The target is LolA from Pseudidiomarina sediminum, a periplasmic carrier that ferries lipoproteins toward the outer membrane of Gram-negative bacteria. The chain studied here, which may be one domain of the protein, reads: MSLYRYLLLLSCTIIMLGSPRVGAQDAPSDALKNFLAAQQQPLPLHVNFVQRRSIEGLPRPLVSEGELTITATQVLWHTQQPLQQQLTISAEGITAGGDGTTMRGSEVVAQLLLAVLQGDAEALAQSFSYQQTEHCLALQPKAAQLQQFIREITSCGSAGIEQVTIEETQGNRSVITFTPRESQADATH

The binder is a nanobody of 119 residues, a single antibody domain that meets its target mainly through three loops, CDR1, CDR2 and CDR3. Both chains are numbered sequentially as shown, not by an antibody scheme. The starting design reads: QVQLQESGGGLVQSGGSLRLSCAASRNILINMIMGWYRQAPGNQRELVASILHDGPIKYVDSVKGRFTISRDIAENTVYLQMNSLNPEDTAVYYCKGTLPALPFSLDYWGKGTQVTVSS

Folding the sequences together gives this model.
Amino acid sequence: MSLYRYLLLLSCTIIMLGSPRVGAQDAPSDALKNFLAAQQQPLPLHVNFVQRRSIEGLPRPLVSEGELTITATQVLWHTQQPLQQQLTISAEGITAGGDGTTMRGSEVVAQLLLAVLQGDAEALAQSFSYQQTEHCLALQPKAAQLQQFIREITSCGSAGIEQVTIEETQGNRSVITFTPRESQADATH
Amino acid sequence: QVQLQESGGGLVQSGGSLRLSCAASRNILINMIMGWYRQAPGNQRELVASILHDGPIKYVDSVKGRFTISRDIAENTVYLQMNSLNPEDTAVYYCKGTLPALPFSLDYWGKGTQVTVSS
Repeated sequence: MSLYRYLLLLSCTIIMLGSPRVGAQDAPSDALKNFLAAQQQPLPLHVNFVQRRSIEGLPRPLVSEGELTITATQVLWHTQQPLQQQLTISAEGITAGGDGTTMRGSEVVAQLLLAVLQGDAEALAQSFSYQQTEHCLALQPKAAQLQQFIREITSCGSAGIEQVTIEETQGNRSVITFTPRESQADATH
Repeated sequence: QVQLQESGGGLVQSGGSLRLSCAASRNILINMIMGWYRQAPGNQRELVASILHDGPIKYVDSVKGRFTISRDIAENTVYLQMNSLNPEDTAVYYCKGTLPALPFSLDYWGKGTQVTVSS
């Protein structure tokens, strides 16, 4: 009786040795990598944006525009209209203004924005399930912690990110449209 | 850090007035969408009034004409003037701030201030 039960436990353990490759659940597929690589552009990347936010309880959708600079380590988010604001998005969180004040509770949001904007296949696959269409990638959070905030992120574009849509669990929705900011890479001064 | 602190609640007779204040830490208020919410016992928290960072205002129908939201950027303070109060306005009133620039909602709530309207 005891020895037979011990041998059954060993058999289960041996079967589990074939599972080291189950980590592929968190590894990005070749299709995801290829989609993001085709969509990704060399960093640093300079783009203009228009953002439309629909937030429950507001008198109208919020429309803002400005420019982003996307680097390997951070995003500089410079809103120019209707009001000027500079945000720095890094792995440590989001800082506003020049005094370096990090906004409490922004670390997870910052890491997700970085992963989406930088096209980080490993970070995205680790945090999201995903479905691809011809030009769009739909991302749903895996973890219950993220599901409390985000219902879905959709990134669309054929030769670079053209549009990101974020649908929050509470019904808020943001649509960000990107256009290339030309000639900045050609400027010598 | 962003911190919101409400004040101005209390006990008032029906038909009376109160002025609620919500003080924000530092100069963040100029860039925030601000709102007042209320919660009566046993009810869900509901919007009362909101003001966008660039000025437009919304009121819930039950308070239109009686309540006025305003802000003073220099004082980093948002106000709710409440006139013609009735017992149905009895609730805990909360101040909420949201940064409009981010594609995700980062919401900051005050701790609330009690408003009690006696008949």

The site on LolA mixes two kinds of surface. One is greasy: W77, L87 and I94 on strands, V109 and L113 on a helix, with I166 and I176 close by. The other is polar, with R53, E168 and N172 on neighbouring strands. Beside them runs a loop, I55 to P59, and further off lie P82 and L83. In the starting model, CDR3 of the binder covers the greasy part, with P103 and F104 at its centre and S105 among the polar groups, while CDR1 and CDR2 lie over the loops. No experiment informs what follows: the structures and the effects on binding are all computed. Each candidate is compared with the working design, the best found up to that point.

The first candidate carries three CDR3 substitutions, L102W, P103Y and S105R. In the working design, L102 packs against LolA's L87 and I94, P103 sits among W77, L113, I166 and I176, and S105 hydrogen-bonds to R53, E168 and N172. In the L102W, P103Y, S105R variant, recognition of the target is predicted to be far poorer, and the working design stays. The model finds no reliable placement, so there are no new contacts to read. Three larger side chains at a closely packed centre may simply be too bulky, though the shares of blame cannot be separated.

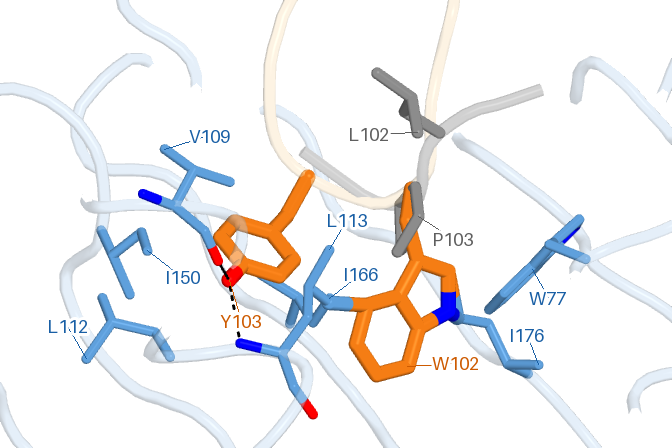
L102W and P103Y in close-up, with the old side chains gray, the new ones orange and LolA residues including W77, L113 and I166 blue. Throughout, dashed lines are the polar contacts of just the one model drawn; a bond that most other predictions lack is treated as absent in the text.

The next candidate combines T98H with P103I. T98 has no steady contact with LolA; P103 holds the greasy contacts just described, and its backbone hydrogen-bonds to S174. After T98H and P103I, the predicted affinity for the target is much lower, and the working design is unchanged. Again no dependable pose emerges. Isoleucine is as greasy as the site, so loss of hydrophobic character is an unlikely explanation; the contacts do not supply a better one.

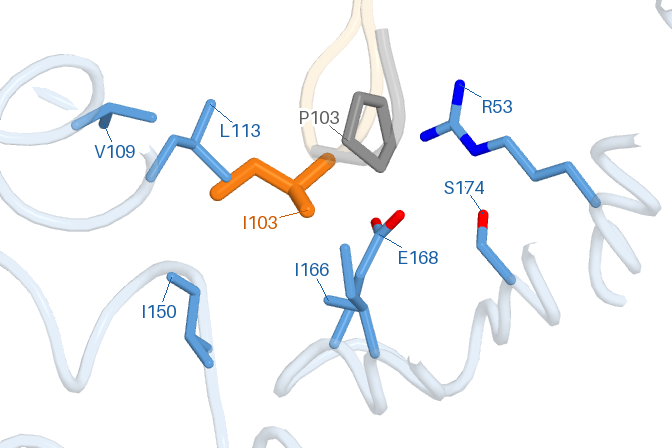
P103I in close-up, with LolA residues L113, I150, I166 and S174.

P56H and S105R come next. P56, in CDR2, only grazes LolA's P59 and R60, whereas S105 holds its hydrogen bonds to R53, E168 and N172. Together, P56H and S105R in the binder are expected to lower affinity for the target severely, so neither is kept. The binder cannot be placed with confidence. One plausible factor is charge: arginine at 105 would bring a second positive group near LolA's R53.

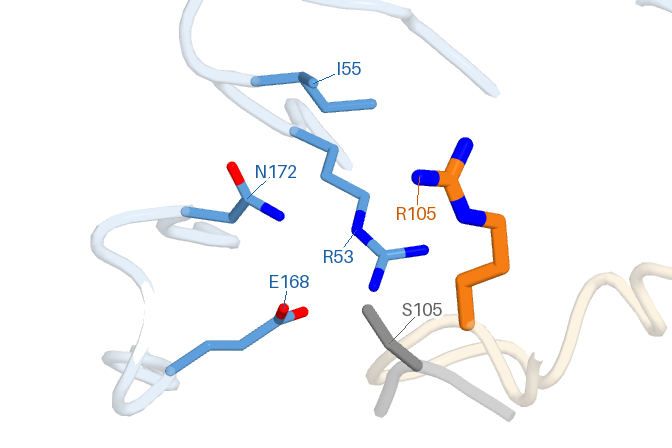
S105R in close-up, with LolA residues R53, E168 and N172.

The following candidate has one substitution in each loop: L29F in CDR1, K58Y in CDR2 and P100L in CDR3. L29 touches nothing steadily, K58 packs on LolA's P59, and P100 offers a backbone hydrogen bond to R53. L29F, K58Y, P100L against the working design: a predicted advantage to the variant, which becomes the new working design. Y58 still packs on P59, and L100 keeps the backbone bond while its side chain now lies against R53. The whole pose shifts, and the binder's Y37 gains a hydrogen bond to the backbone of LolA's E56. The added side-chain surface at 100 may help, but the three substitutions are not separated.

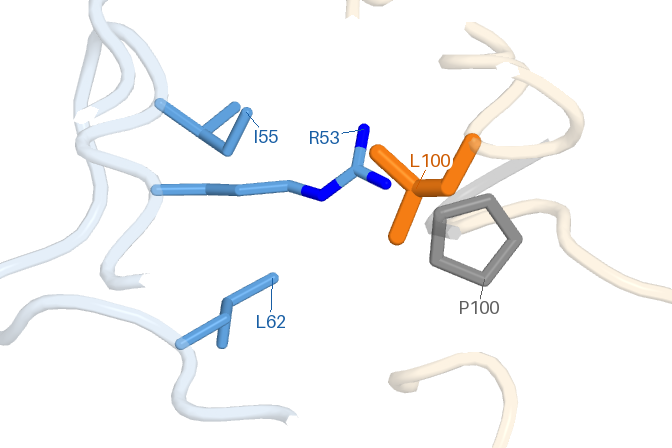
P100L in close-up, with LolA residues R53, I55 and L62.

Two CDR2 substitutions, L52Y and H53K, are now made on that design. L52 packs on LolA's L58 and L62, and H53 on L83. In the L52Y, H53K variant, recognition of the target is predicted to be about the same, and the working design is retained. Y52 leaves L58 and L62 for a slight touch on P82 and L83, while K53 keeps L83 and hydrogen-bonds to the backbone of P82. The loss at one position may roughly offset the gain at the other.

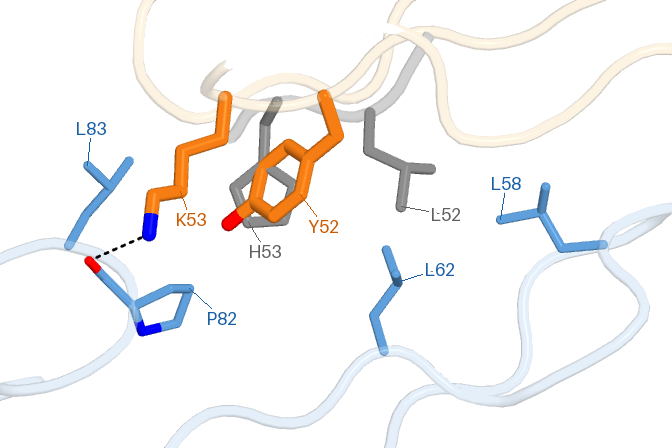
L52Y and H53K in close-up, with LolA residues L58, L62, P82 and L83.

CDR1 is altered next, by I30R and I33L. I30 has no steady partner, and I33 packs on LolA's L62. After I30R and I33L, the predicted affinity for the target is higher, and both substitutions are carried forward. R30 merely brushes L83. L33 now packs on I55, and the binder's Y37 adds packing on E56. Leucine keeps position 33 hydrophobic, which suits its greasy neighbours, but the pair was changed together and the gain belongs to neither alone.

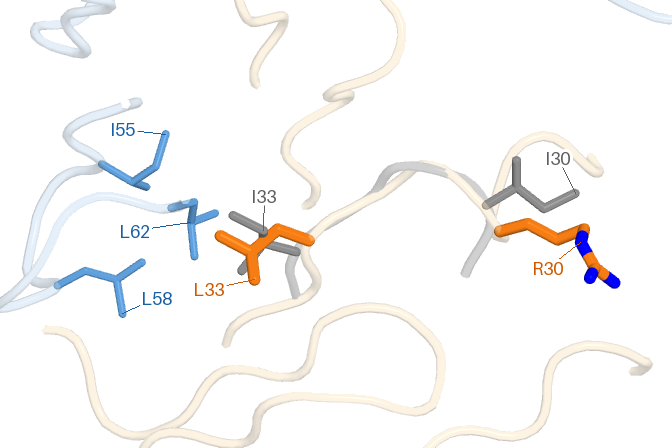
I30R and I33L in close-up, with LolA residues I55, L58 and L62.

The next candidate joins L52Y and Y58L in CDR2 to L106I in CDR3. L52 now lacks a steady contact, Y58 packs on LolA's L58 and P59, and L106 packs on F149. These three substitutions are expected to leave affinity for the target about the same, and they are not adopted. Y52 gains packing on P82 and L83, L58 of the binder only grazes the loop that Y58 covered, and I106 still meets F149. A smaller, non-aromatic side chain at 58 probably covers less of the loop, with Y52 perhaps compensating.

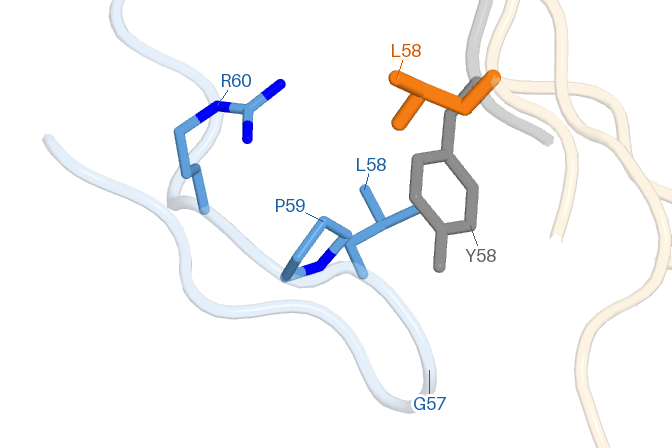
Y58L in close-up, with LolA residues G57, L58, P59 and R60.

N31F and S105W follow. N31 lightly touches LolA's L83 and Q85; S105 hydrogen-bonds to R53 and E168. N31F, S105W against the working design: a plain predicted advantage to the working design, which stands. The pose shifts, neither new side chain finds a steady contact, and L33 and Y37 of the binder lose theirs with I55 and E56. A new salt bridge from the binder's D107 to R53 does not make up for this. Tryptophan is probably too large and too greasy for the place of a small hydroxyl side chain between charged groups.

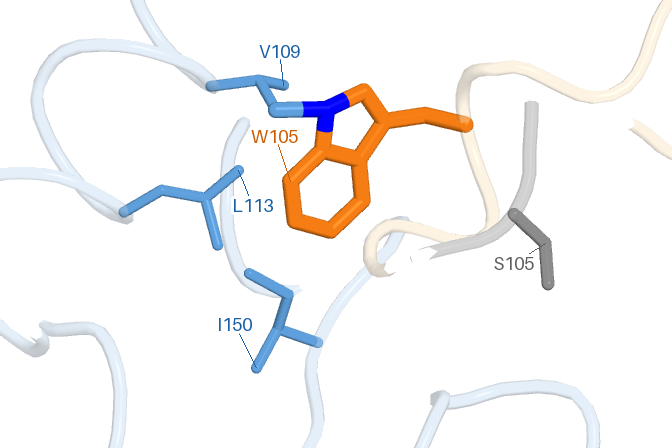
S105W in close-up, the old binder laid onto the new pose, with LolA residues V109, L113 and I150.

Another candidate places L100D beside S105R. L100 packs on LolA's R53 and makes a backbone hydrogen bond to it, and S105 bonds to R53 and E168. In the L100D, S105R variant, recognition of the target is predicted to be far poorer, so the working design holds. No trustworthy pose is produced. Swapping a greasy and a small polar side chain for two charged ones probably disturbs this crowded polar edge, even though each charge has a possible opposite partner on LolA.

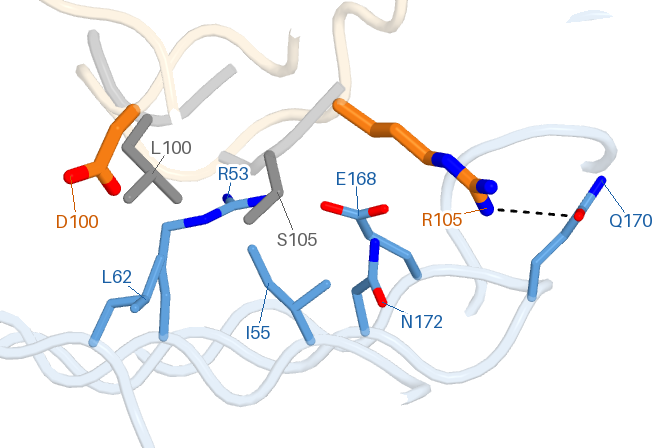
L100D and S105R in close-up, with LolA residues R53, E168 and N172.

L33R, Y58T and P103A touch all three loops. L33 packs on LolA's I55, Y58 on L58 and P59, and P103 on W77 and L113, with a backbone hydrogen bond to Q51. After L33R, Y58T and P103A, the predicted affinity for the target is much lower, and none is kept. The model gives no reliable pose. All three hydrophobic contacts are put at risk at once, by a charge at 33 and by smaller side chains at 58 and 103.

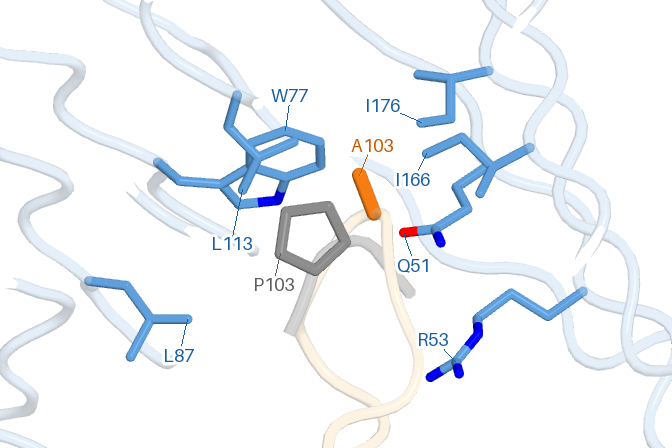
P103A in close-up, with LolA residues Q51, W77, L113 and I176.

Y58T returns, now with P103Y. The side chains replaced are the same: Y58 over LolA's L58 and P59, P103 against W77 and L113. Y58T and P103Y in the binder are expected to lower affinity for the target greatly, and the working design remains. This time there is a pose to inspect. T58 keeps only P59, while Y103 packs on W77, L113, I166 and I176, more partners than proline had. The binder's Y37 and L47, however, lose their hold on E56 and G57. The weakening may therefore lie in the loop contacts rather than at 103 itself.

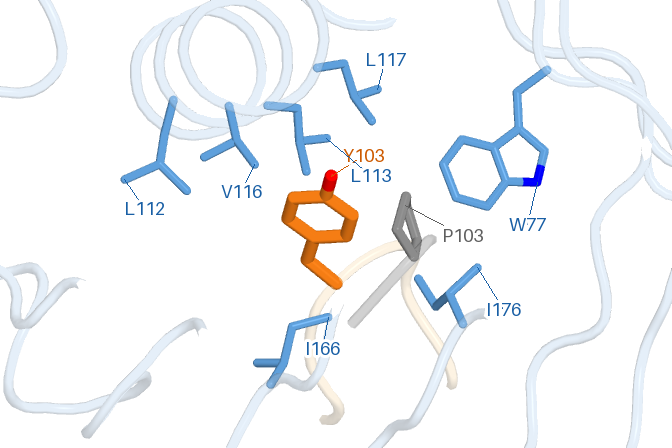
P103Y in close-up, with LolA residues W77, L113, I166 and I176.

The next candidate puts three charges into CDR3: T98E, L102R and P103D. T98 grazes LolA's I55 and N172, L102 packs on I94 and M103, and P103 packs on W77 and L113. T98E, L102R, P103D against the working design: a large predicted advantage to the working design. No confident placement results. Charged side chains at 102 and 103 are a poor match for greasy surroundings, which is the likeliest reason.

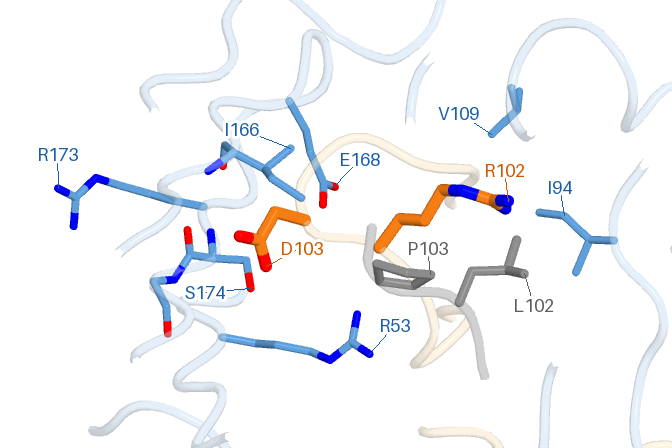
L102R and P103D in close-up, the variant laid onto the earlier design's pose, with LolA residues I94, V109, I166 and E168.

P103T and F104M alter the centre of CDR3. P103 packs on LolA's W77 and L113, F104 on V109, F149 and E168. In the P103T, F104M variant, recognition of the target is predicted to be far poorer, and neither substitution is kept. T103 in fact touches W77, L113, I166 and I176, and M104 packs on F149, I150 and E168 but loses V109. L100 gives up its backbone bond to R53. Losing the aromatic ring at 104 may matter, but the contacts alone do not account for so large a fall.

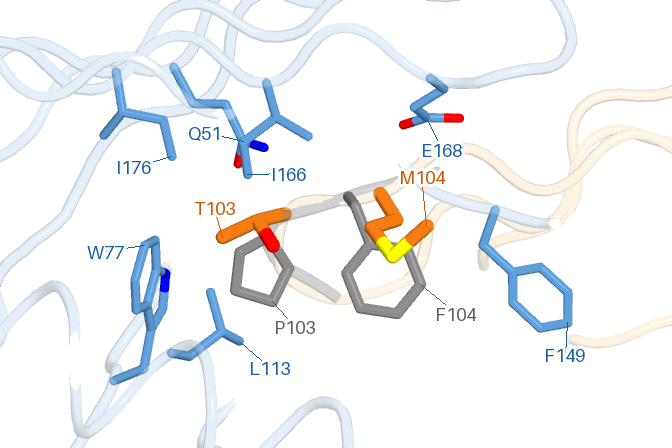
P103T and F104M in close-up, with LolA residues W77, L113, F149 and I166.

T98R, F104W and S105A are tried together. T98 only grazes LolA's I55 and N172, F104 packs on V109, F149 and E168, and S105 hydrogen-bonds to R53 and E168. After T98R, F104W and S105A, the predicted affinity for the target is much lower, and the working design stays. The pose shifts. R98 forms a salt bridge with E168 and W104 packs on L113, I150, I153 and I166, yet A105 barely reaches E168, and Y37 loses E56. Alanine has no hydroxyl with which to replace the lost hydrogen bonds, a likely part of the cost.

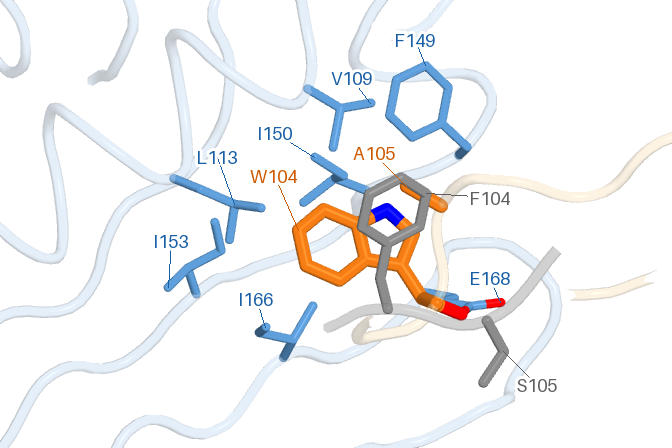
F104W and S105A in close-up, with LolA residues V109, L113, F149 and E168.

N31R, K96M and L100Q form the next set. N31 lightly touches LolA's L83 and Q85, K96 grazes I55, E56 and N172, and L100 packs on R53. N31R, K96M and L100Q in the binder are expected to lower affinity for the target severely, and all are dropped. There is no dependable pose. K96M removes a positive charge close to the acidic E56, which may contribute, but the cause cannot be assigned.

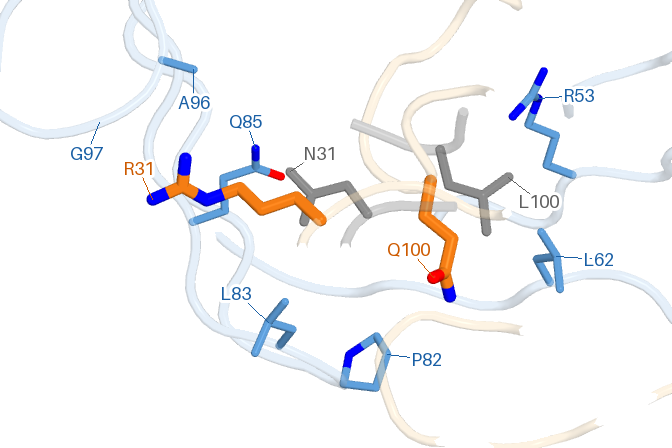
N31R and L100Q in close-up, with LolA residues R53, L83 and Q85.

Three further CDR3 substitutions are L99S, A101L and L106Y. L99 has no steady contact, A101 barely meets LolA's Q85 and L87, and L106 packs on F149. L99S, A101L, L106Y against the working design: a predicted advantage to the variant, which becomes the new working design. S99 still touches nothing steadily. L101 packs on Q85, L87 and M103 and adds a backbone hydrogen bond to Q85, and Y106 reaches Q170 as well as F149. The larger greasy side chain at 101 probably covers more of the surface, though the gain is shared among three changes.

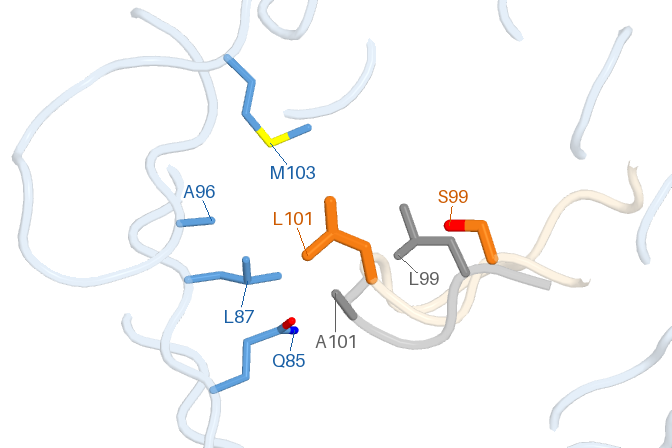
L99S and A101L in close-up, with LolA residues Q85, L87 and M103.

Y58Q, L100D and P103F are then combined on this design. Y58 packs on LolA's L58 and P59, L100 on R53, and P103 on W77 and L113. In the Y58Q, L100D, P103F variant, recognition of the target is predicted to be far poorer, and the working design is kept. Q58 even gains a hydrogen bond to the backbone of R60, and D100 a salt bridge with R53. But F103 loses W77, the pose shifts, and the binder's R45 loses its salt bridge with E56. The new polar links evidently do not compensate in the model.

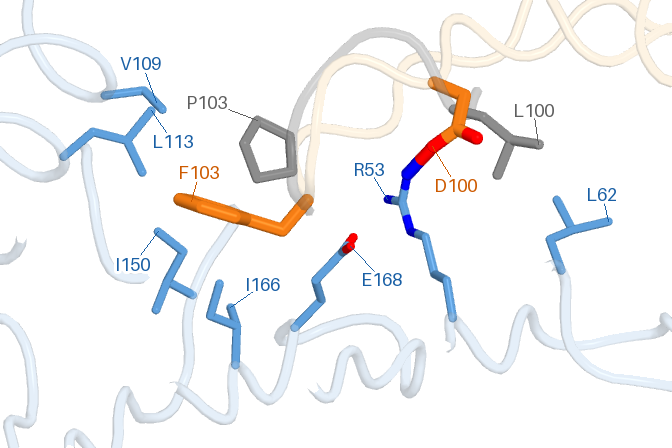
L100D and P103F in close-up, with LolA residues R53, L113 and I166.

The best design overall is therefore the one carrying L29F, I30R, I33L, K58Y, L99S, P100L, A101L and L106Y, with a predicted affinity far above that of the start: QVQLQESGGGLVQSGGSLRLSCAASRNIFRNMLMGWYRQAPGNQRELVASILHDGPIYYVDSVKGRFTISRDIAENTVYLQMNSLNPEDTAVYYCKGTSLLLPFSYDYWGKGTQVTVSS

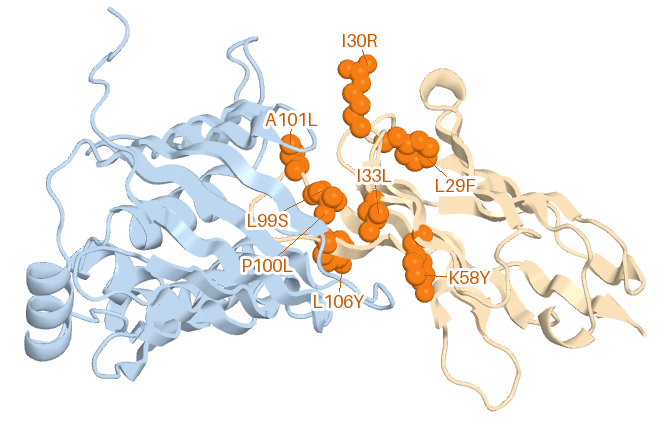
The whole final complex, LolA pale blue and the binder pale orange, with the side chains that differ from the start as orange spheres.

What this target wants, as far as the predictions go, is a compact, mostly greasy CDR3 with a small polar residue at its edge. P103, against W77 and L113, is the most sensitive position: tyrosine, isoleucine, alanine, aspartate, threonine and phenylalanine all accompany large predicted losses, even where contacts are kept, although each came with other changes. The predictions favor leaving that proline alone. They also favor phenylalanine at 104, near V109 and F149, since methionine and tryptophan both appear in much weaker variants. At 105, a small hydroxyl side chain suits E168 and N172; arginine, tryptophan and alanine all coincide with losses.

Around this core, the best design has leucine at 100, 101 and 102, against R53, L87 and I94. Aspartate or glutamine at 100, and tryptophan or arginine at 102, occur only in much weaker variants. Position 106 takes a hydrophobic or aromatic side chain against F149. On the loop, leucine at 33 and tyrosine at 58 cover I55, L58 and P59, with Y37 and R45 holding E56; leucine at 58 appears tolerable, while threonine and glutamine there occur only beside changes at P103. Positions 52 and 53 look more forgiving. The main things to avoid are charge in the greasy centre, bulk at 105, and trading a well-packed pose for a single new salt bridge. Since most substitutions were tested in groups, these are leanings to check one at a time, not settled rules.